Target, an EthD family reductase from Bacteroidota: MFKVTIFYPVKENDWFDMEYYLQKHVPLSRSVFGKSLKGLAIEEAYNDEKNETYQYLYKVIGHLFFEKVEDFYLNFLPNEELLRKDSENYTNVDPILQICRVIVCDHYE

Starting binder, a nanobody (VHH): QLQLVESGGGLVQAGGSMRLSCAASRNTKKLQMGWHRQAPGKQRELVAKIVKDLIVYADSVKGRFTISRDNTKNTVYLQMNSLKVEDTAVYYCAARLITRWERYWGQGTQVTVSS

Backbone model:
């Protein structure tokens, strides 16, 4: 199993519209990957106001799970321009992607 | 920094052929490379892209255009056959890591197809 992680870095004058992201962009991503998407997780940075030594690096992190890495490439490459254009509606931050092989994943269901 | 330089554009008659080249300042083996075009008054659109063995074409150019690359020359090519007046545009070379949204763009090369 493979996971594609999408990181939105903290940057000066950044903005991120979580409502649009969850209501529009994430459903668009589901339609792009269809049945090949085996899991999805969306994370927002925790801001620990009581601990100033904690600093987060990413505002938002997305996780996309695939059985095979080819399932990501074959669906992403034809639709990348669509996804990139839609990102202008929820953020001014360019994401960073990382593809990983999942070694251990405890089941949550 | 990655620099991209397009060449090979110009004027061609409809039905003709043309080959565009994109020379990169660094090794492109691990990059997504591609061609986009922008016709007057239109938004820039994907024409073709290649990463490793995977190639994607816009529907409007399938069967007429072929993208290829030569990793020893850090060069990507676009062979354009059976050209139509509708193919008239500025053609841009693009490169990126699959892991980054940001693309590096060339300056563009004009392709003009006359009837």
């Amino acid at each position: 199993m493979f996971k594609v992680t999408i990181f939105y870095p903290v940057k000066e004058n950044d903005w991120f519209d979580m409502e649009y992201y969850l209501q529009k962009h994430v459903p668009l991503s589901r339609s792009v990957f269809g049945k090949s998407l085996k899991g999805l997780a969306i994370e927002e940075a925790y801001n620990d106001e009581k601990n100033e030594t904690y600093q987060y690096l990413y505002k938002v992190i997305g996780h996309l799970f695939f059985e095979k890495v080819e399932d990501f490439y074959l669906n992403f490459l034809p639709n990348e321009e669509l996804l990139r254009k839609d990102s202008e509606n929820y953020t001014n931050v360019d994401p960073i992607l990382q593809i990983c092989r999942v070694i251990v994943c405890d089941h949550y269901e | 920094q990655l620099q991209l330089v397009e060449s090979g554009g110009g004027l061609v008659q409809a039905g003709g052929s043309m080959r565009l080249s994109c020379a990169a300042s660094r090794n492109t083996k691990k990059l997504q490379m591609g061609w986009h075009r922008q016709a007057p008054g239109k938004q820039r659109e994907l024409v073709a892209k290649i990463v490793k063995d995977l190639i994607v074409y816009a529907d409007s150019v399938k069967g007429r255009f072929t993208i290829s690359r030569d990793n020893t020359k850090n060069t990507v090519y676009l062979q354009m056959n059976s050209l139509k007046v509708e193919d008239t545009a500025v053609y841009y070379c693009a490169a990126r890591l699959i892991t980054r949204w940001e693309r590096y763009w060339g300056q563009g090369t004009q392709v003009t197809v006359s009837s």

The site centred on a helical stretch of the target, with hydrophobic Tyr73, Phe76, Leu77 and Pro78 beside charged Glu80, Glu81 and Arg84. The nanobody's CDR2 lay against the hydrophobic part, while CDR3 reached across to the target strand carrying Ile96 and Leu97. Residues are numbered sequentially along each chain, not by an antibody scheme. All structures and effects on binding described here were computed rather than measured.

## Val51→Phe

Of the starting nanobody and the Val51→Phe variant, the better predicted binder was the variant, by far. Valine at this CDR2 position had reached only target Leu77, whereas phenylalanine lay against Tyr73 too, probably covering the hydrophobic patch more fully. Binder Gln32 and Leu54 also picked up target Leu77 and Leu74, respectively. This variant became the parent.

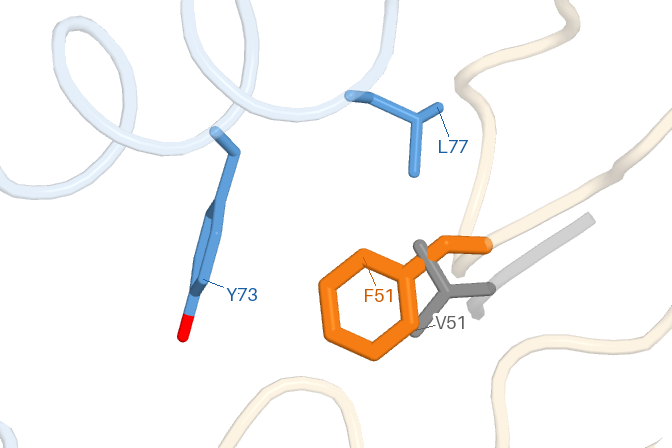
Val51→Phe, with the old side chain in gray, the new in orange, and target Tyr73 and Leu77 in blue. Only one of the repeated predictions is pictured each time, with dashes for its possible hydrogen bonds; the description keeps to bonds found in a majority of the models.

## Phe51→Ser

With Phe51→Ser installed, the nanobody was predicted to be an inferior binder. Small, polar serine lost target Tyr73 and only grazed Leu77, suggesting that the patch needed nonpolar bulk here. Phenylalanine stayed.

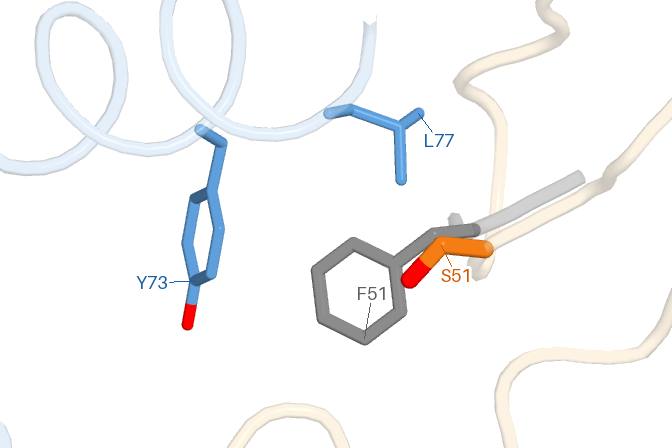
Phe51→Ser beside target Tyr73 and Leu77.

## Leu54→Ile

I'd call Leu54→Ile neutral for predicted binding. Isoleucine kept this CDR2 position's contacts with target Tyr73 and Leu74 and added Leu77, but the extra contact brought no clear benefit, and the parent was retained.

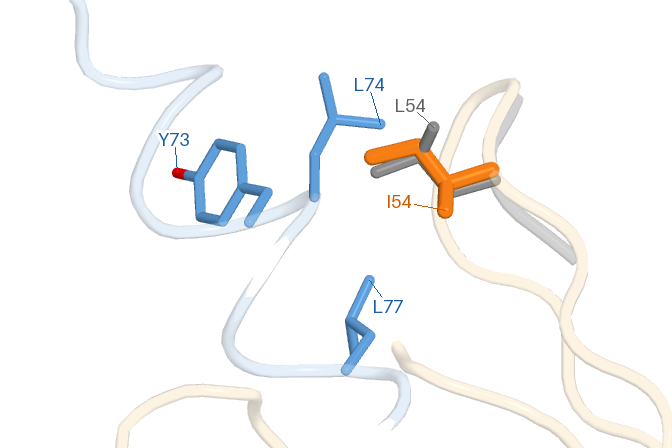
Leu54→Ile with target Tyr73, Leu74 and Leu77.

## Arg96→Leu

Modelled engagement of the target by the Arg96→Leu variant was essentially unchanged. In CDR3, a salt bridge to target Glu80 gave way to packing against the same residue. Binder Gln32 lost its hydrogen bond to that glutamate, while binder Trp101 and His36 gained bonds to target Glu80 and Glu81, perhaps compensating. The mutation was not kept.

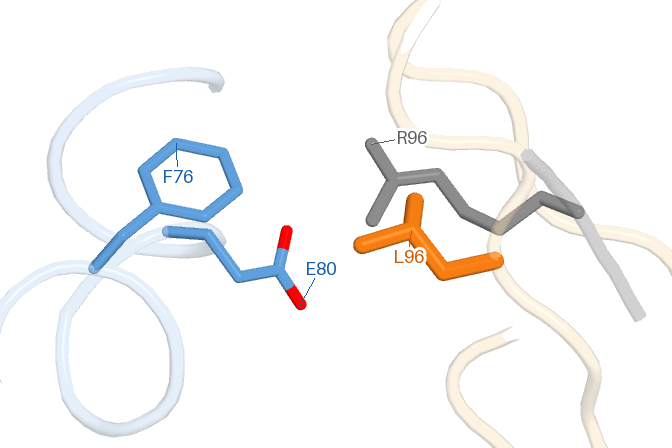
Arg96→Leu near target Phe76 and Glu80.

## Leu54→Lys

Between the parent and the Leu54→Lys variant, the prediction favored the parent. Leucine had rested on target Tyr73 and Leu74, whereas lysine merely brushed Leu74 and Leu77. A charged side chain was probably a poor match for this greasy surface.

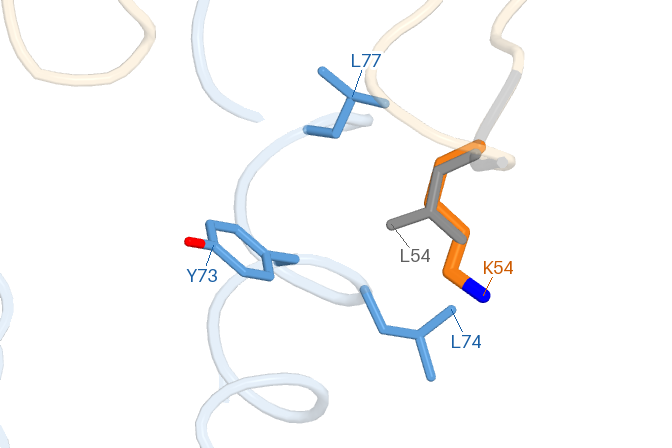
Leu54→Lys with target Tyr73, Leu74 and Leu77.

## Ile55→Leu

Carrying Ile55→Leu, the nanobody came out as an equivalent binder in the model. This CDR2 isoleucine had only skimmed target Leu77, and leucine made no lasting contact, so there was little to lose. The parent stood.

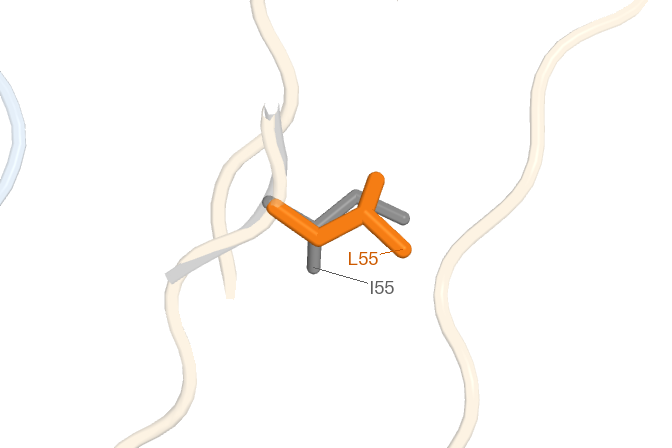
Ile55→Leu, with no target residue close enough to draw.

## Lys49→Arg + Val56→Leu + Ile98→Val

Lys49→Arg + Val56→Leu + Ile98→Val was a heavy loser for predicted binding and was discarded. In the parent, Lys49 had lain against target Leu77, hydrogen-bonded to its backbone and formed salt bridges with Glu80 and Glu81. Binder Val56 had covered target Leu77 and Pro78, and binder Ile98 had met Phe76. The variant could not be placed reliably on the target. Disruption of the lysine's network is a plausible cause, but no single mutation could be blamed.

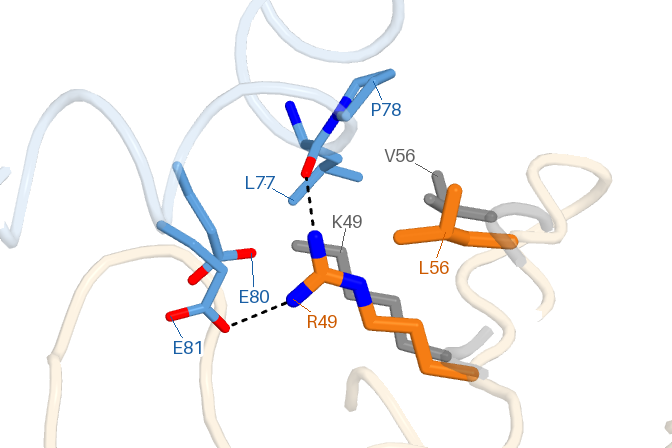
Lys49→Arg and Val56→Leu with target Leu77, Pro78, Glu80 and Glu81.

## Arg100→Glu

With Arg100→Glu, computed engagement stayed about level. The CDR3 arginine had leaned on target Ile96, and glutamate found no stable partner. Neither that contact nor the positive charge seemed essential, though the parent kept its arginine.

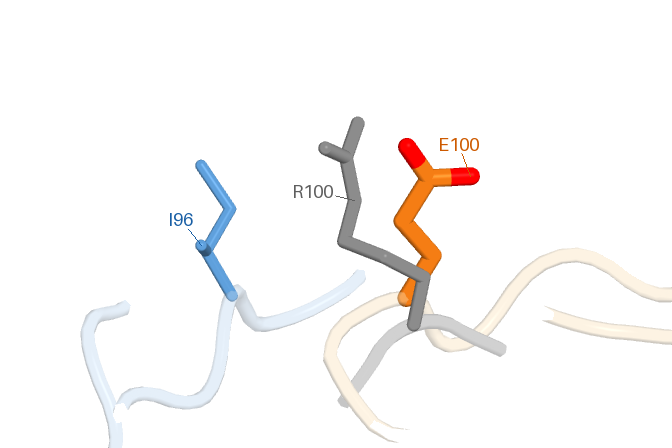
Arg100→Glu near target Ile96.

## Val56→Ile

Of the parent and the Val56→Ile variant, neither was the better predicted binder. Both side chains sat against target Leu77 and Pro78, so the extra carbon reached no new partner, and binder Lys49 lost its salt bridge to target Glu81. Valine remained.

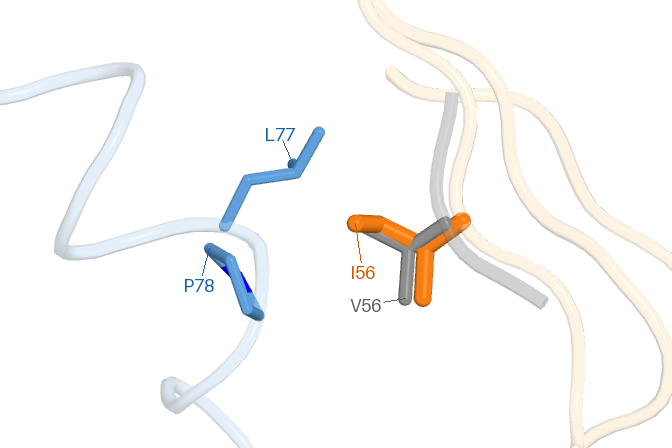
Val56→Ile beside target Leu77 and Pro78.

## Trp101→Gly

With Trp101→Gly in place, the nanobody was predicted to bind about as well as the parent. The CDR3 tryptophan had spread over target Phe76, Glu80, Arg84, Asp94 and Pro95, while glycine scarcely reached Arg84. A new salt bridge from binder Arg96 to target Glu81 and a hydrogen bond from the backbone of binder Ile98 to target Arg84 may have helped, but the contacts did not fully explain the tolerance. Glycine was not adopted.

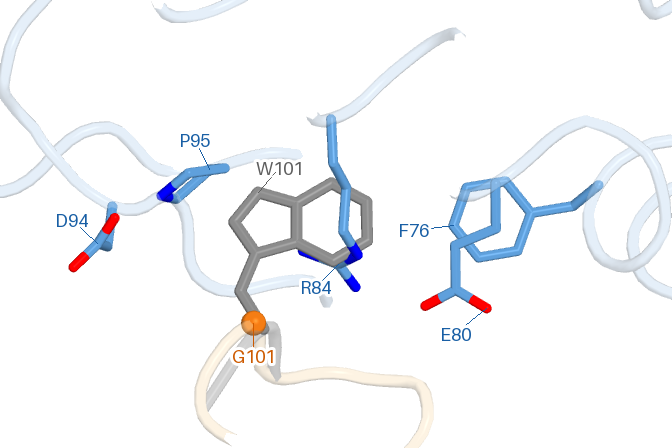
Trp101→Gly with target Phe76, Glu80, Arg84, Asp94 and Pro95.

## Phe51→Arg

I'd count Phe51→Arg a severe loss for predicted binding. The ring that had covered target Tyr73 and Leu77 was gone, and the model found no convincing arrangement of the complex. Taken with valine and serine, this suggested that the position needed hydrophobicity as well as size. The parent kept Phe51.

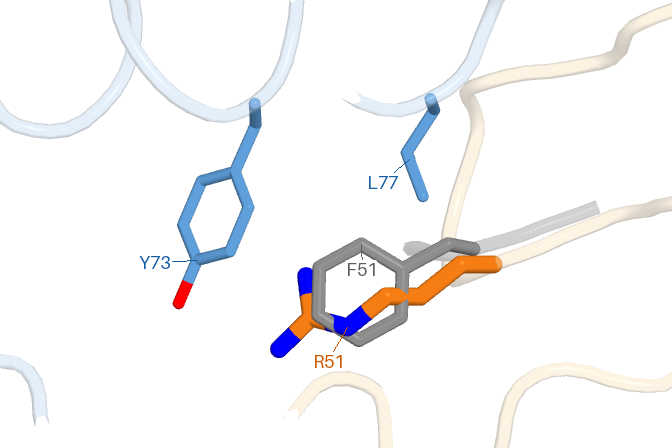
Phe51→Arg with target Tyr73 and Leu77.

## Ile55→Val

Predicted engagement by the Ile55→Val variant held steady. Like leucine before it, valine gave up a glancing contact with target Leu77, consistent with a position at the margin of the interface. It was not carried forward.

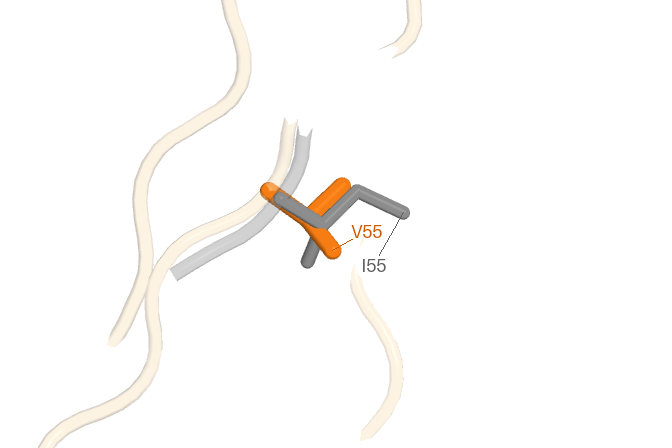
Ile55→Val, with no target residue near enough to show.

## Lys52→Leu

Comparing the Lys52→Leu variant with the parent, the model preferred neither. Both CDR2 side chains rested against target Tyr73, suggesting that lysine made this contact through its hydrocarbon stem. Lysine stayed.

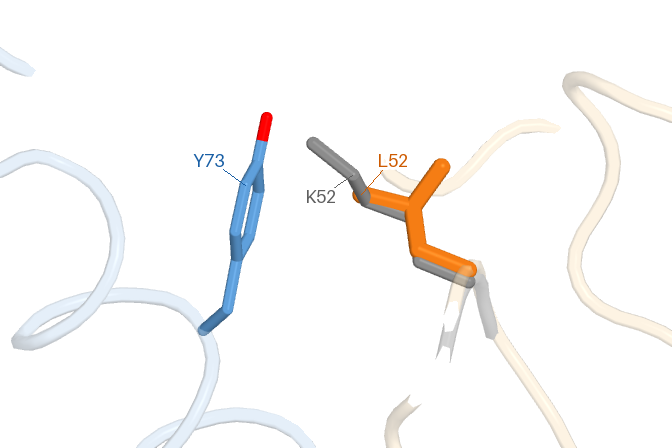
Lys52→Leu beside target Tyr73.

## Leu54→Met + Thr99→Met + Arg100→Tyr

Installing Leu54→Met + Thr99→Met + Arg100→Tyr gave an equivalent predicted binder, and the parent stood. Binder Met54 kept target Tyr73 and Leu74 and added Leu77, while binder Tyr100 took over the contact with Ile96. Binder Met99 lost threonine's packing against target Leu97 but preserved the hydrogen bond between their backbones, which needs no particular side chain.

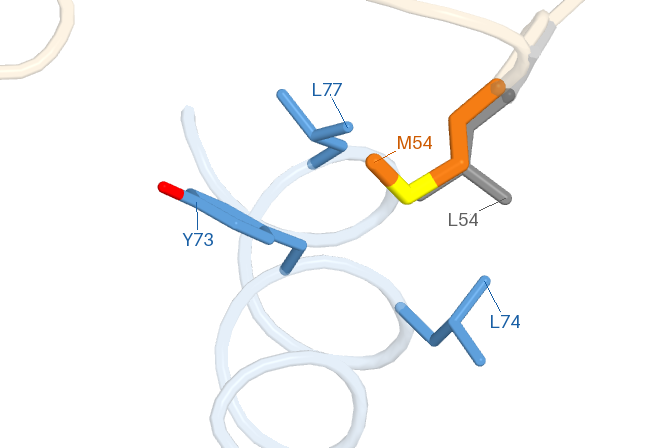
Leu54→Met with target Tyr73, Leu74 and Leu77.

## Arg103→Ala

I'd call Arg103→Ala a winner for predicted binding. This CDR3 arginine had formed a salt bridge with target Glu81 but also sat near the like charge of target Arg84, and alanine made no persistent contact. Relief of repulsion may have outweighed the lost bridge, although binder Arg96 now approached Arg84 instead. Binder Leu54 and Ile98 also settled onto target Leu77, another possible source of the gain. The variant became the parent.

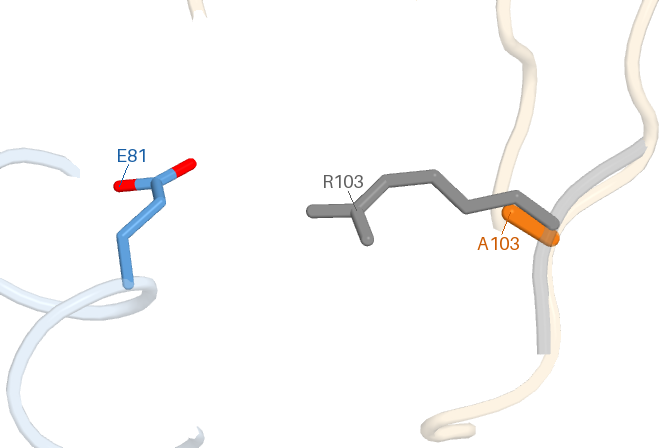
Arg103→Ala near target Glu81.

## Gln32→Val

Modelled engagement by the Gln32→Val variant strengthened. The CDR1 glutamine had touched target Leu77 and hydrogen-bonded to Glu80, and valine kept only the Leu77 contact. A compact nonpolar group may have suited that leucine better than an amide, which is costly to strip of water. Elsewhere, binder Lys52 and Thr99 gained contacts with target Tyr73 and Ile99, while binder Leu54 and Ile98 slipped off Leu77. This became the new parent.

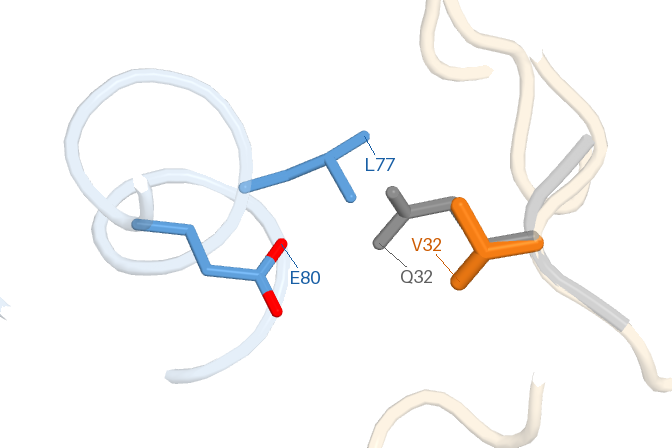
Gln32→Val with target Leu77 and Glu80.

## Thr28→Ile + Arg96→Lys + Glu102→Pro

Of the parent and the Thr28→Ile + Arg96→Lys + Glu102→Pro variant, neither was predicted to bind better. Binder position 28 stayed out of contact, Lys96 preserved the salt bridge to target Glu80, and proline just skimmed target Arg84 and Asp94, where glutamate had held no contact. The set was dropped.

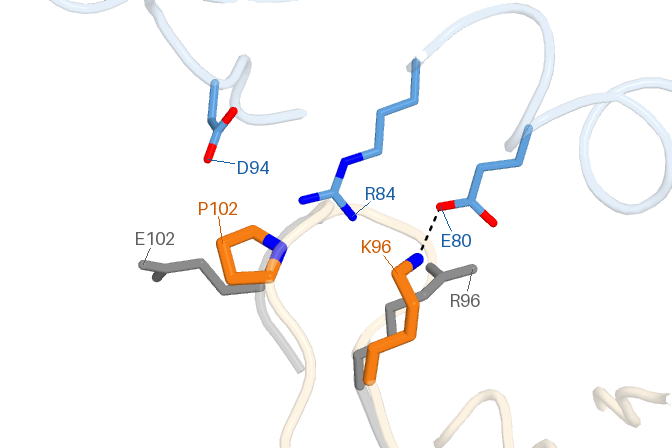
Arg96→Lys and Glu102→Pro with target Glu80, Arg84 and Asp94.

## Met33→Val + Leu54→Ile + Arg96→Lys

With Met33→Val + Leu54→Ile + Arg96→Lys installed, the nanobody was a superior predicted binder and became the parent. Binder Ile54 added target Leu77 to its contacts with Tyr73 and Leu74, and binder Ile98 regained Leu77. Lys96 maintained the bridge to target Glu80, while position 33 in CDR1 had no stable target contact before or after. The mutations at 54 and 96 had each appeared in neutral variants of earlier parents, so an indirect effect of Val33 or the combination itself may have mattered. No variant separated these possibilities.

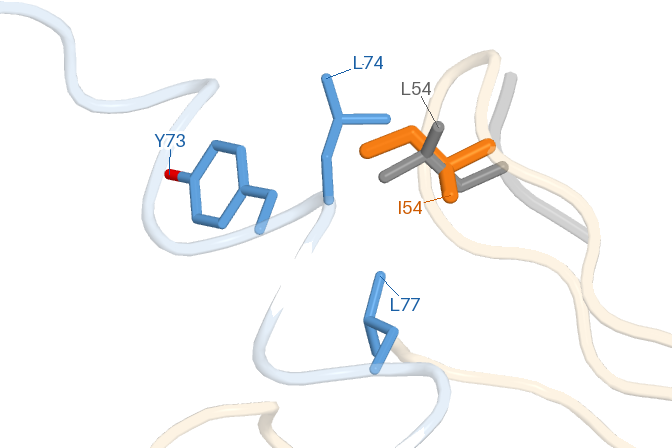
Leu54→Ile beside target Tyr73, Leu74 and Leu77.

## Lys52→Leu in the new parent

I'd judge Lys52→Leu neutral for predicted binding in this background too. Lysine had rested on target Tyr73, and leucine now only grazed it, at no evident cost. The parent was retained.

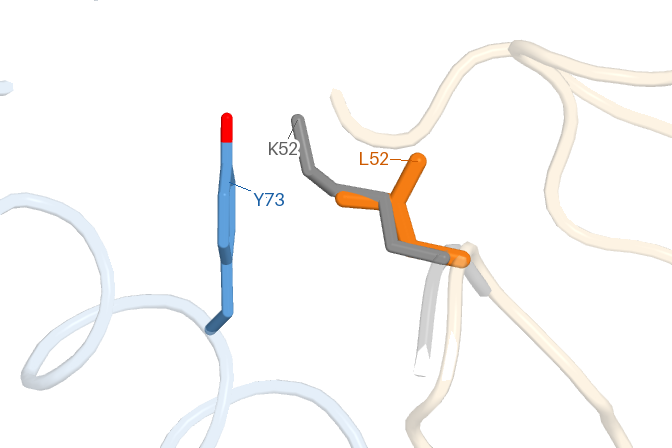
Lys52→Leu near target Tyr73.

## The resulting nanobody

The best design carried Gln32→Val + Met33→Val + Val51→Phe + Leu54→Ile + Arg96→Lys + Arg103→Ala. It was predicted to bind far better than the starting nanobody, with a confidently modelled interface.

Its sequence: QLQLVESGGGLVQAGGSMRLSCAASRNTKKLVVGWHRQAPGKQRELVAKIFKDIIVYADSVKGRFTISRDNTKNTVYLQMNSLKVEDTAVYYCAAKLITRWEAYWGQGTQVTVSS

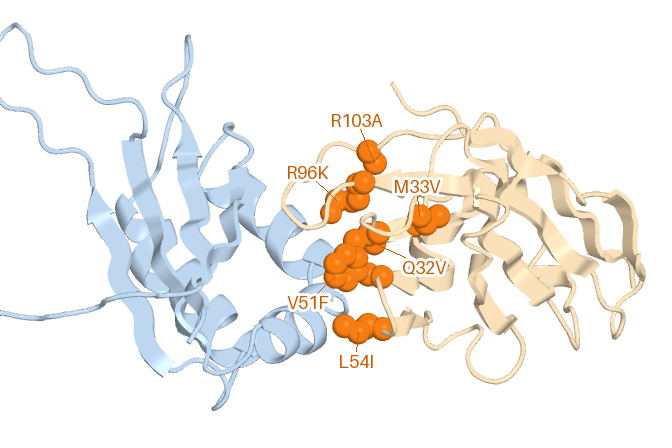
The final complex, with the target in pale blue, the binder in pale orange and the side chains that differ from the start as orange spheres.

Above all, the predictions favored hydrophobic cover for target Tyr73, Leu74 and Leu77. On the binder, that meant phenylalanine at 51, a nonpolar residue such as isoleucine at 54 and valine at 32, with Val56 and Ile98 alongside. Next to this patch, binder Lys49 paired with target Glu80 and Glu81, and binder Lys96 with Glu80, although leucine was tolerated at 96. Binder position 99 held the target strand through a backbone hydrogen bond to Leu97.

The predictions argued against serine or arginine at binder position 51, lysine at 54, and the combined substitution of 49, 56 and 98, conservative as it looked. At 103, near target Arg84, they preferred alanine to arginine despite the lost salt bridge. Binder positions 52, 55, 100 and even the broadly contacting 101 accepted the replacements tried, so the clearest predicted need was for well-fitted nonpolar side chains around target Tyr73 and Leu77.